Researcher: The target is the energy transducer TonB from an unclassified Paraburkholderia: STPPTGQILMTWQGRFIAHLARYQRFPAQAQRRGEQGVVMMNVTLSRTGQVLSMAIATTSGHADLDGQAQARITRAEPLPAFPPEITVQQMELLIPLRFTLQ

The starting nanobody, numbered sequentially along its chain, is: QVQLVESGGGSVQAGGSLRLSCAASGRTIEDFDLAWFRQAPGKERENVAVILWYVGLTYYAESVKGRFTISRDNAKNTVYLQMNSLKPEDTAVYYCAARIYEVTPSGEVTSEFYWGQGTQVTVSS

Modeller: Every structure and binding outcome here is a model's prediction, not a measurement.

Researcher: The first round makes Val103Ile and Phe113Tyr in the binder's CDR3. Val103 grazes target Ala21, and Phe113 rests on target Met10. If built, would this variant bind better than the starting design?

Modeller: Probably not; they are predicted to be even, so the starting design remains the incumbent. Ile103 reaches target Ile17 and Ala21, while Tyr113 stays on Met10. The extra packing appears to add little.

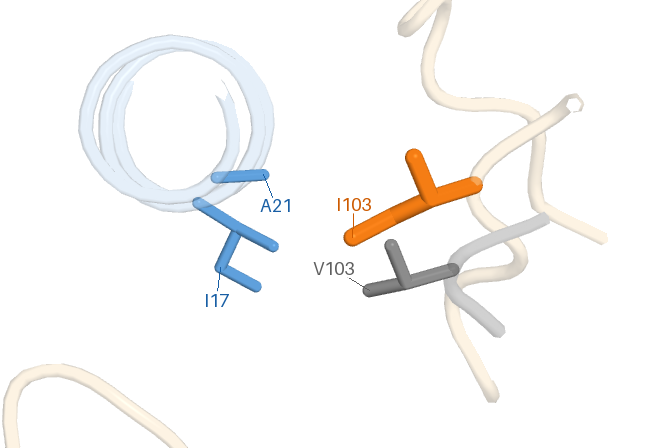
Val103Ile beside target Ile17 and Ala21, with the old side chain gray, the new one orange and target residues blue. Here and below, any dashes link polar atoms that lie close in one sampled model; a bond that most other predictions lack is treated as absent in the text.

Researcher: Next come Leu52Ile and Val55Pro in CDR2. Leu52 touches target Leu9, Met10 and Gln13. Val55 touches target Trp12, Gln13, Phe16 and Leu93, with backbone hydrogen bonds to Gln13 and Leu94. Is affinity gained or lost?

Modeller: Predicted affinity falls sharply, and no reliable pose emerges. Proline cannot donate a backbone hydrogen bond, which might matter, but either mutation could be responsible.

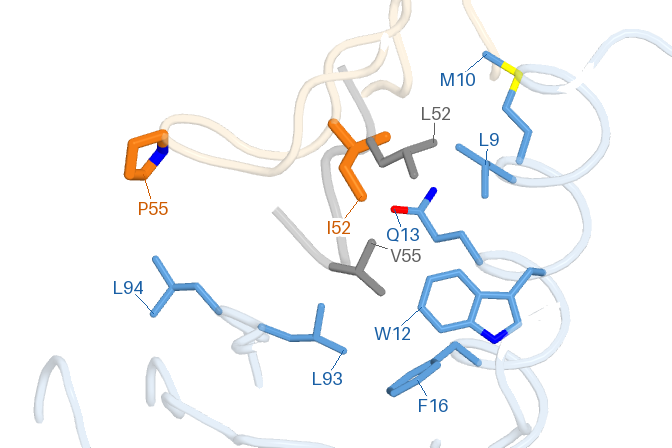
Val55Pro and Leu52Ile laid onto the earlier pose, near target Met10, Gln13 and Leu94.

Researcher: How would you characterise Leu52Ile alone, at that same contact with target Leu9, Met10 and Gln13?

Modeller: Modelled binding is severely impaired, again without a trustworthy pose. Isoleucine branches closer to the backbone than leucine, so shape probably matters against this target helix.

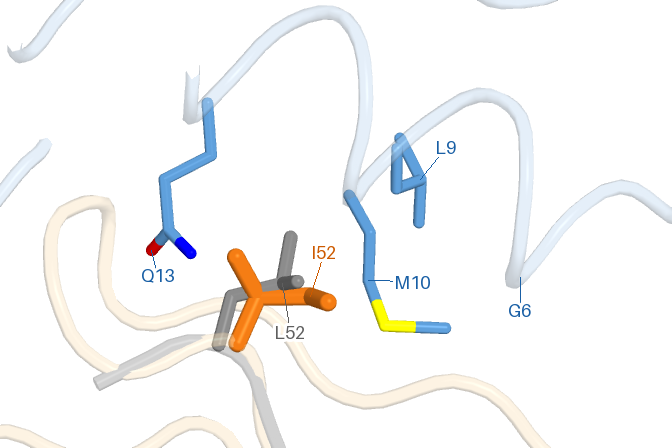
Leu52Ile with target Gly6, Leu9, Met10 and Gln13.

Researcher: In CDR1, Asp33 hydrogen-bonds to target Gln13, and Ala35 brushes target Met10. Can Asp33Leu with Ala35Arg out-bind the incumbent?

Modeller: No, it is predicted to fall far short, with no dependable pose. Leucine cannot make that hydrogen bond, and arginine may be too bulky, but their effects are not separated.

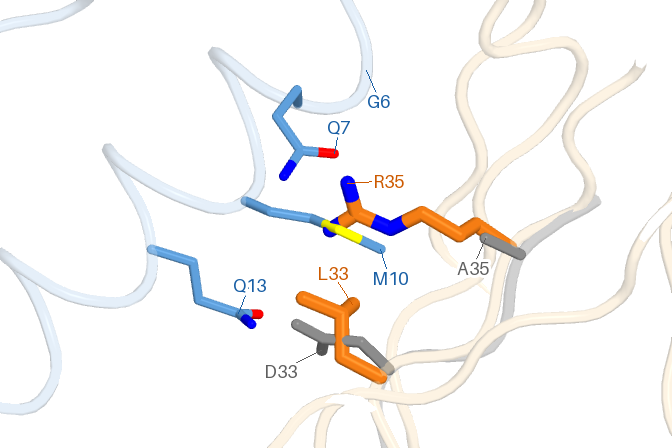
Asp33Leu and Ala35Arg laid onto the earlier pose, near target Met10 and Gln13.

Researcher: Thr110Lys changes a CDR3 residue with no lasting target contact. Would it beat the incumbent?

Modeller: Probably not; the prediction is a tie. Lysine also stays clear of the target, which likely explains why.

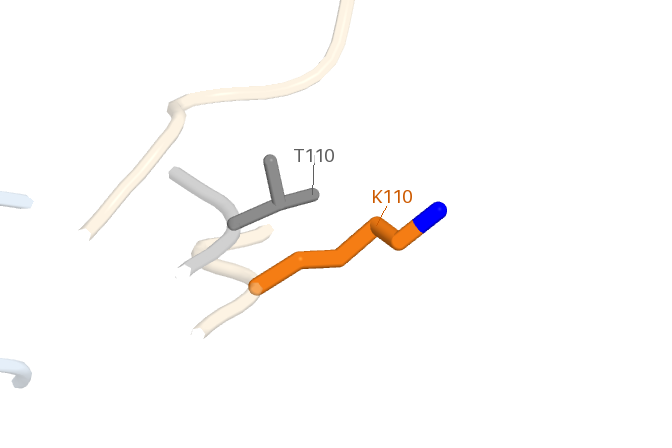
Thr110Lys, with no target residue close enough to draw.

Researcher: Phe32Leu in CDR1 comes with Tyr54Phe in CDR2. Phe32 makes no steady contact. Tyr54 lies among target Gln13, Phe16, Ile17, Leu20, Ile95 and Pro96, and hydrogen-bonds to Pro96's backbone. Does affinity rise or fall?

Modeller: Predicted affinity rises, and this becomes the incumbent. Phe54 keeps the packing and a backbone hydrogen bond to target Gln13 but loses the bond to Pro96. Leu32 remains off the interface. Phenylalanine plausibly suits this largely nonpolar pocket, though neither mutation can take the credit from this round.

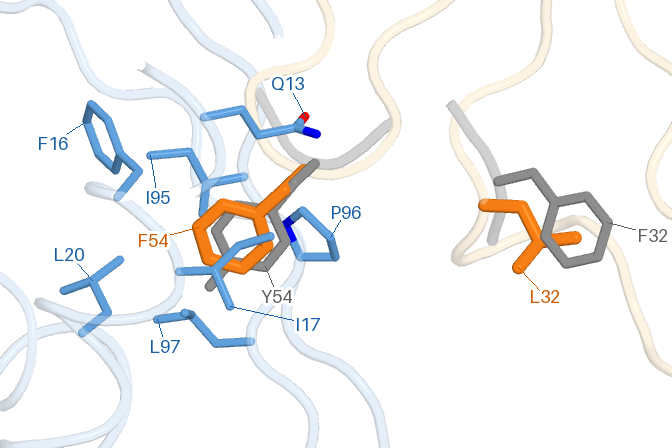
Tyr54Phe and Phe32Leu, with target Phe16, Ile17, Leu20, Ile95 and Pro96.

Researcher: What is the outcome of Ile100Tyr, at a CDR3 position without regular target contact?

Modeller: Computed binding is essentially unchanged, so the incumbent stays. Tyr100 finds no partner either. Binder Tyr101 picks up target Gly14, apparently to little effect.

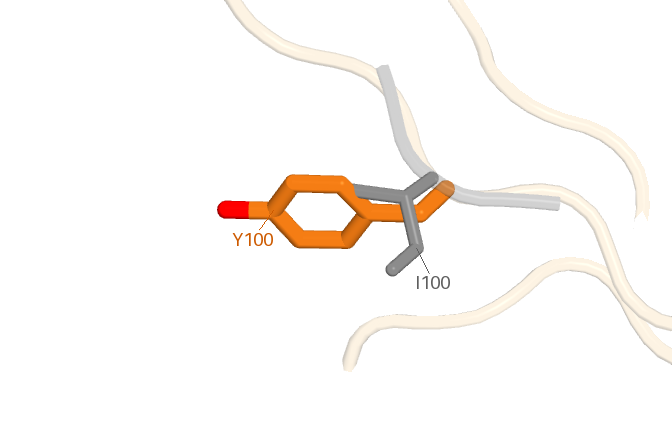
Ile100Tyr, with no target residue near enough to show.

Researcher: Now Phe54Val with Tyr101Phe. Phe54 fills that nonpolar pocket, while Tyr101 in CDR3 touches target Ile17 and hydrogen-bonds to Gln13 and Met10's backbone. Can this pair out-bind the incumbent?

Modeller: No, it falls far short in the prediction, and the pose shifts. Val54 retains only target Gln13, Phe101 only Ile17, and binder Val55 loses target Trp12 and Gln13. An underfilled pocket and the missing hydroxyl could both contribute.

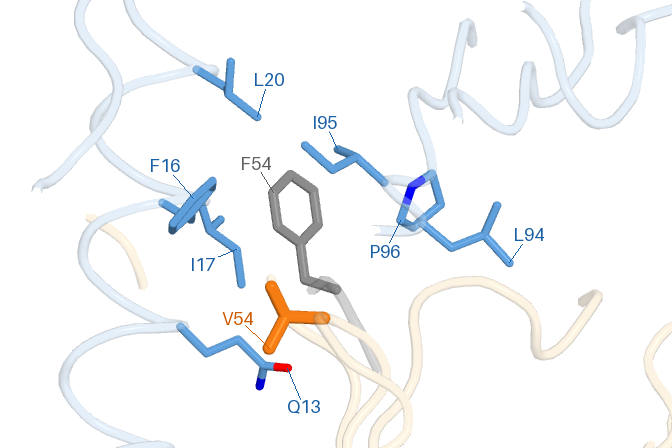
Phe54Val with target Gln13, Phe16, Ile17, Leu20 and Pro96.

Researcher: Phe54Tyr returns a hydroxyl to the ring in that pocket, keeping binder Leu32. Does it gain or lose affinity?

Modeller: Neither; predicted affinity is conserved, and Phe54 stays. The hydrogen bond to target Pro96 returns, perhaps only repaying the cost of taking the hydroxyl out of water. Either ring serves, which hints that Phe32Leu contributed earlier, though contacts don't explain how.

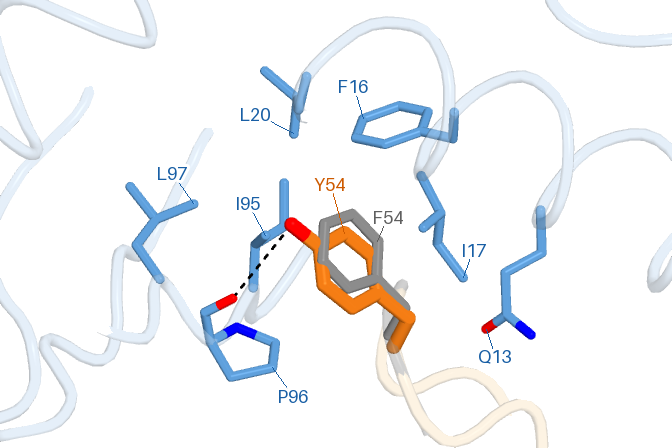
Phe54Tyr with target Phe16, Ile17, Ile95 and Pro96.

Researcher: Leu57 in CDR2 sits against target Trp12, Met91 and Leu93, and binder Tyr101 bonds to target Met10 and Gln13. How does Leu57Phe with Tyr101Lys fare?

Modeller: Modelled binding is impaired. Phe57 keeps target Met91 but trades Trp12 and Leu93 for Leu9 and Ile86, while Lys101 makes no stable contact. Either the displaced packing or the lost hydrogen bonds could account for it.

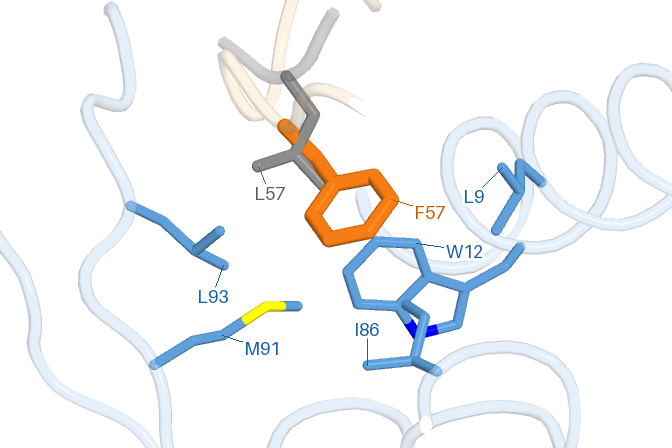
Leu57Phe with target Leu9, Trp12, Ile86, Met91 and Leu93.

Researcher: Can Leu57Pro, replacing the same contact with target Trp12, Met91 and Leu93, out-bind the incumbent?

Modeller: No, it is expected to fall short. Pro57 touches only target Leu9, and binder Phe54 loses target Ile17, Leu20 and Pro96. Proline may distort the loop enough to disturb the neighbouring pocket.

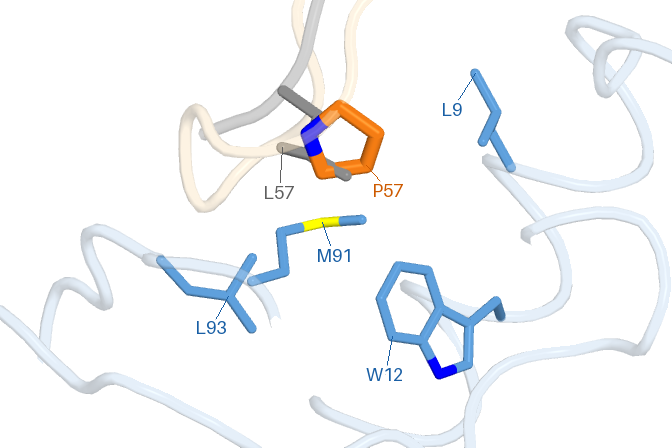
Leu57Pro with target Leu9, Trp12, Met91 and Leu93.

Researcher: Leu57Gly puts glycine opposite that same patch. If built, would it beat the incumbent?

Modeller: Probably not; predicted binding is far weaker. Gly57 holds no steady contact. The leucine's nonpolar packing seems important, and glycine may also loosen the loop.

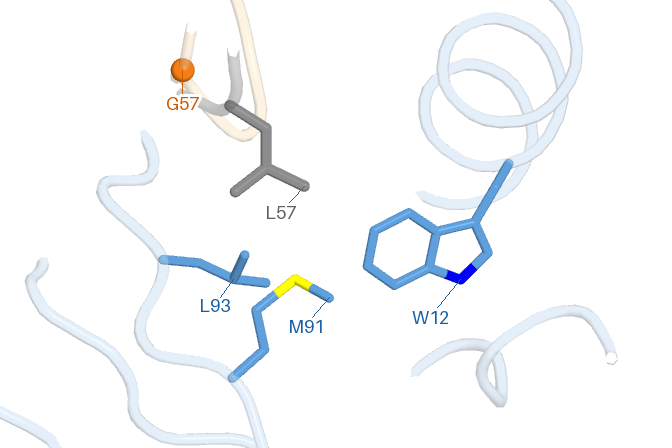
Leu57Gly with target Trp12, Met91 and Leu93.

Researcher: Val55Leu comes with Glu112Asp. Val55 lies against target Trp12, Gln13, Phe16 and Leu93, while Glu112 in CDR3 has no consistent partner. Is affinity gained or lost?

Modeller: It gains predicted affinity, and both mutations enter the incumbent. Leu55 keeps target Trp12, Gln13 and Phe16, while Asp112 stays off the interface. Nearby contacts rearrange: binder Asp33 gains target Met10, and binder Tyr59 trades target Leu9 for Pro4. Leucine may fit the aromatic patch better, but its effect is not isolated.

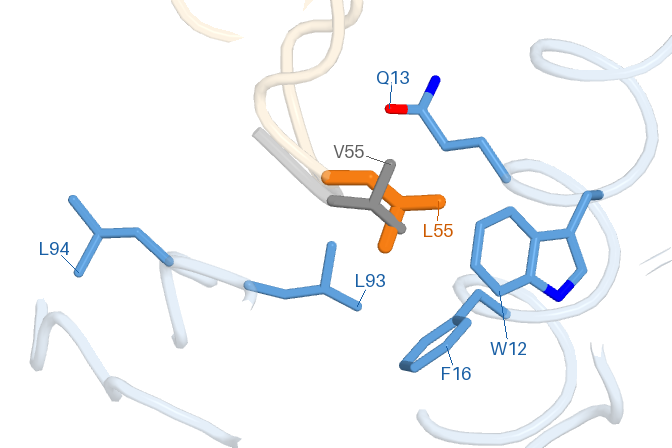
Val55Leu with target Trp12, Gln13, Phe16 and Leu93.

Researcher: Arg99 in CDR3 leans on target Met10. How would you characterise Arg99Lys?

Modeller: Computed binding improves, making this the incumbent. Lys99 keeps the positive charge but only skims target Gln7 and Met10, so the contacts don't explain the gain.

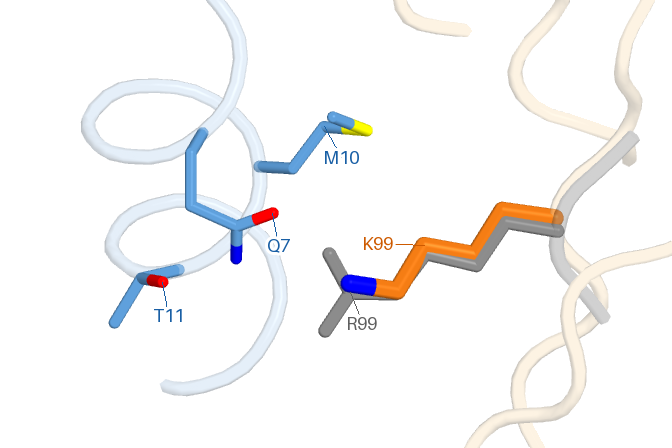
Arg99Lys with target Gln7, Met10 and Thr11.

Researcher: Binder Leu55 now packs against target Trp12, Gln13, Phe16 and Leu93. Can Leu55Arg out-bind the incumbent?

Modeller: No, it is predicted to be far weaker. Arg55 instead forms a salt bridge with target Glu92 and touches Leu94, while binder Asp33 and Val50 lose target Met10. The charge probably suits the nonpolar patch poorly, and the salt bridge seems unable to compensate.

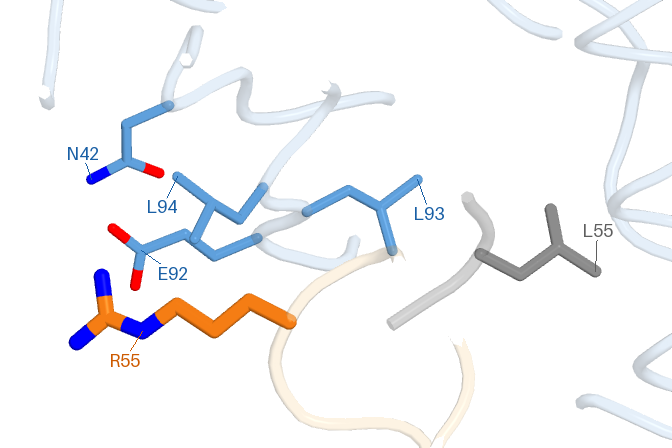
Leu55Arg, with the old binder laid onto the new pose, near target Glu92, Leu93 and Leu94.

Researcher: Glu30 in CDR1 just reaches target Arg98, and Tyr59 in CDR2 covers target Pro4, Thr5 and Gly6. Would Glu30Gln with Tyr59Ile beat the incumbent?

Modeller: Probably not; it is modelled as weaker. Gln30 still grazes target Arg98, Ile59 moves to target Leu9, and binder Leu57 loses target Trp12. Losing the ring's broad coverage is a plausible cause, though the removed charge could also matter.

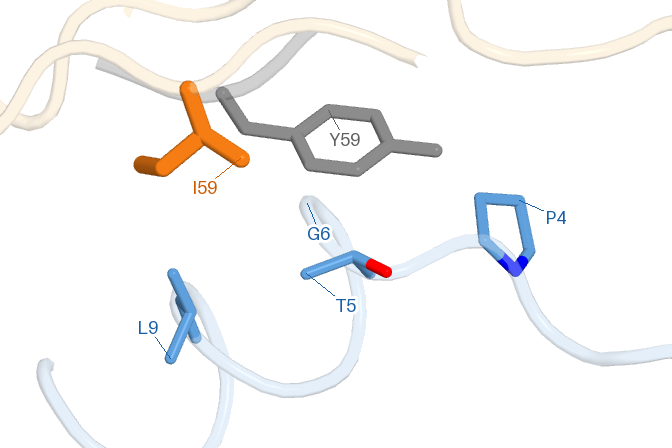
Tyr59Ile with target Pro4, Thr5, Gly6 and Leu9.

Researcher: Leu55Pro and Leu57Ala change the CDR2 leucines that share target Trp12 and Leu93. Does affinity rise or fall?

Modeller: Predicted affinity falls steeply, and the pose moves. Pro55 keeps only target Leu93, Ala57 brushes Leu9, and binder Phe54 loses target Ile17 and Leu20. Smaller side chains and a constrained backbone may together undo the loop's fit.

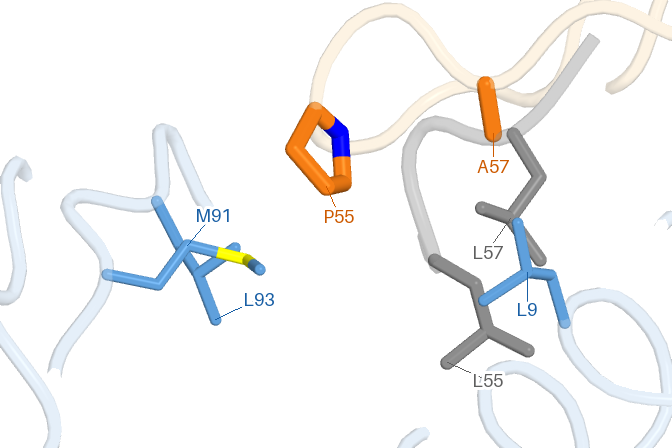
Leu55Pro and Leu57Ala, with the old binder laid onto the new pose, near target Leu9, Met91 and Leu93.

Researcher: What about Leu55Phe with Phe113Glu? Leu55 occupies the patch around target Trp12 and Phe16, and Phe113 now only lightly touches target Met10.

Modeller: Modelled binding is badly impaired. Phe55 keeps leucine's contacts, but binder Leu57 loses target Trp12, Met91 and Leu93, and Glu113 merely grazes target Gln7. The ring may crowd out its neighbour, although the new charge could share the blame.

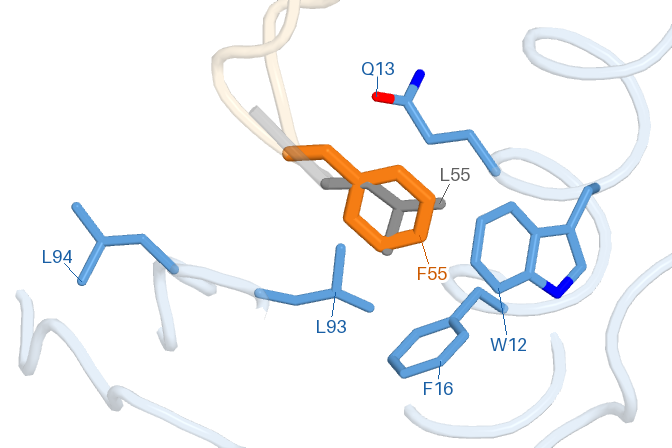
Leu55Phe with target Trp12, Gln13, Phe16 and Leu93.

Researcher: Asp33 in CDR1 touches target Met10 and hydrogen-bonds to Gln13. What is the outcome of Asp33Glu?

Modeller: Predicted binding is much weaker. Glu33 keeps those contacts, but binder Tyr101 loses its hydrogen bond to target Gln13, and binder Leu57 and Tyr59 lose target Trp12 and Pro4, respectively. The extra methylene probably upsets a closely spaced polar network.

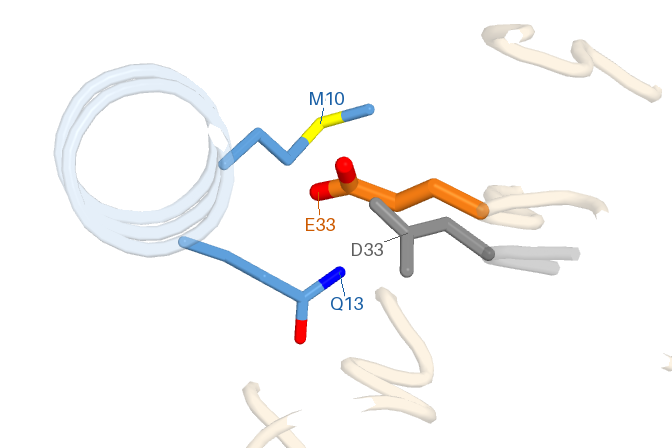
Asp33Glu with target Met10 and Gln13.

Researcher: Which design comes out best overall?

Modeller: The one carrying Phe32Leu, Tyr54Phe, Val55Leu, Arg99Lys and Glu112Asp. It is predicted to bind far better than the starting design, with a confidently modelled interface: QVQLVESGGGSVQAGGSLRLSCAASGRTIEDLDLAWFRQAPGKERENVAVILWFLGLTYYAESVKGRFTISRDNAKNTVYLQMNSLKPEDTAVYYCAAKIYEVTPSGEVTSDFYWGQGTQVTVSS

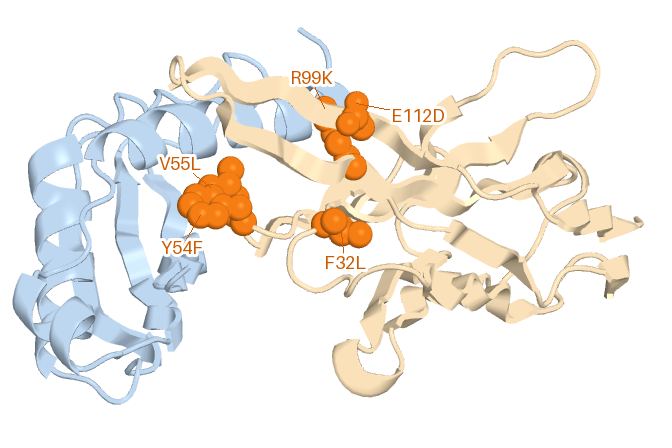
The final complex, with the target pale blue, the binder pale orange and side chains that differ from the start as orange spheres.

Researcher: What does this target want from a binder?

Modeller: The predictions favor a nonpolar CDR2 fitted closely to the target's helix and strand. That means leucine at binder position 52 against target Leu9 and Met10, phenylalanine or tyrosine at 54 in the pocket around target Phe16, Ile17 and Pro96, and leucines at 55 and 57 over target Trp12 and Leu93.

They also favor keeping binder Asp33 and Tyr101 hydrogen-bonded to target Gln13, and binder Tyr59 over target Pro4 to Gly6, though both tyrosines are changed only in paired mutations. Lysine is preferred to arginine at binder position 99, for unclear reasons.

They argue against arginine at 55, proline or glycine at 57 and, less certainly, a small residue at 54, proline at 55 or phenylalanine at 55 or 57. Even conservative swaps such as Leu52Ile and Asp33Glu carry large predicted costs at the centre of the interface, whereas the mutations tried at positions 100, 103 and 110 make little difference.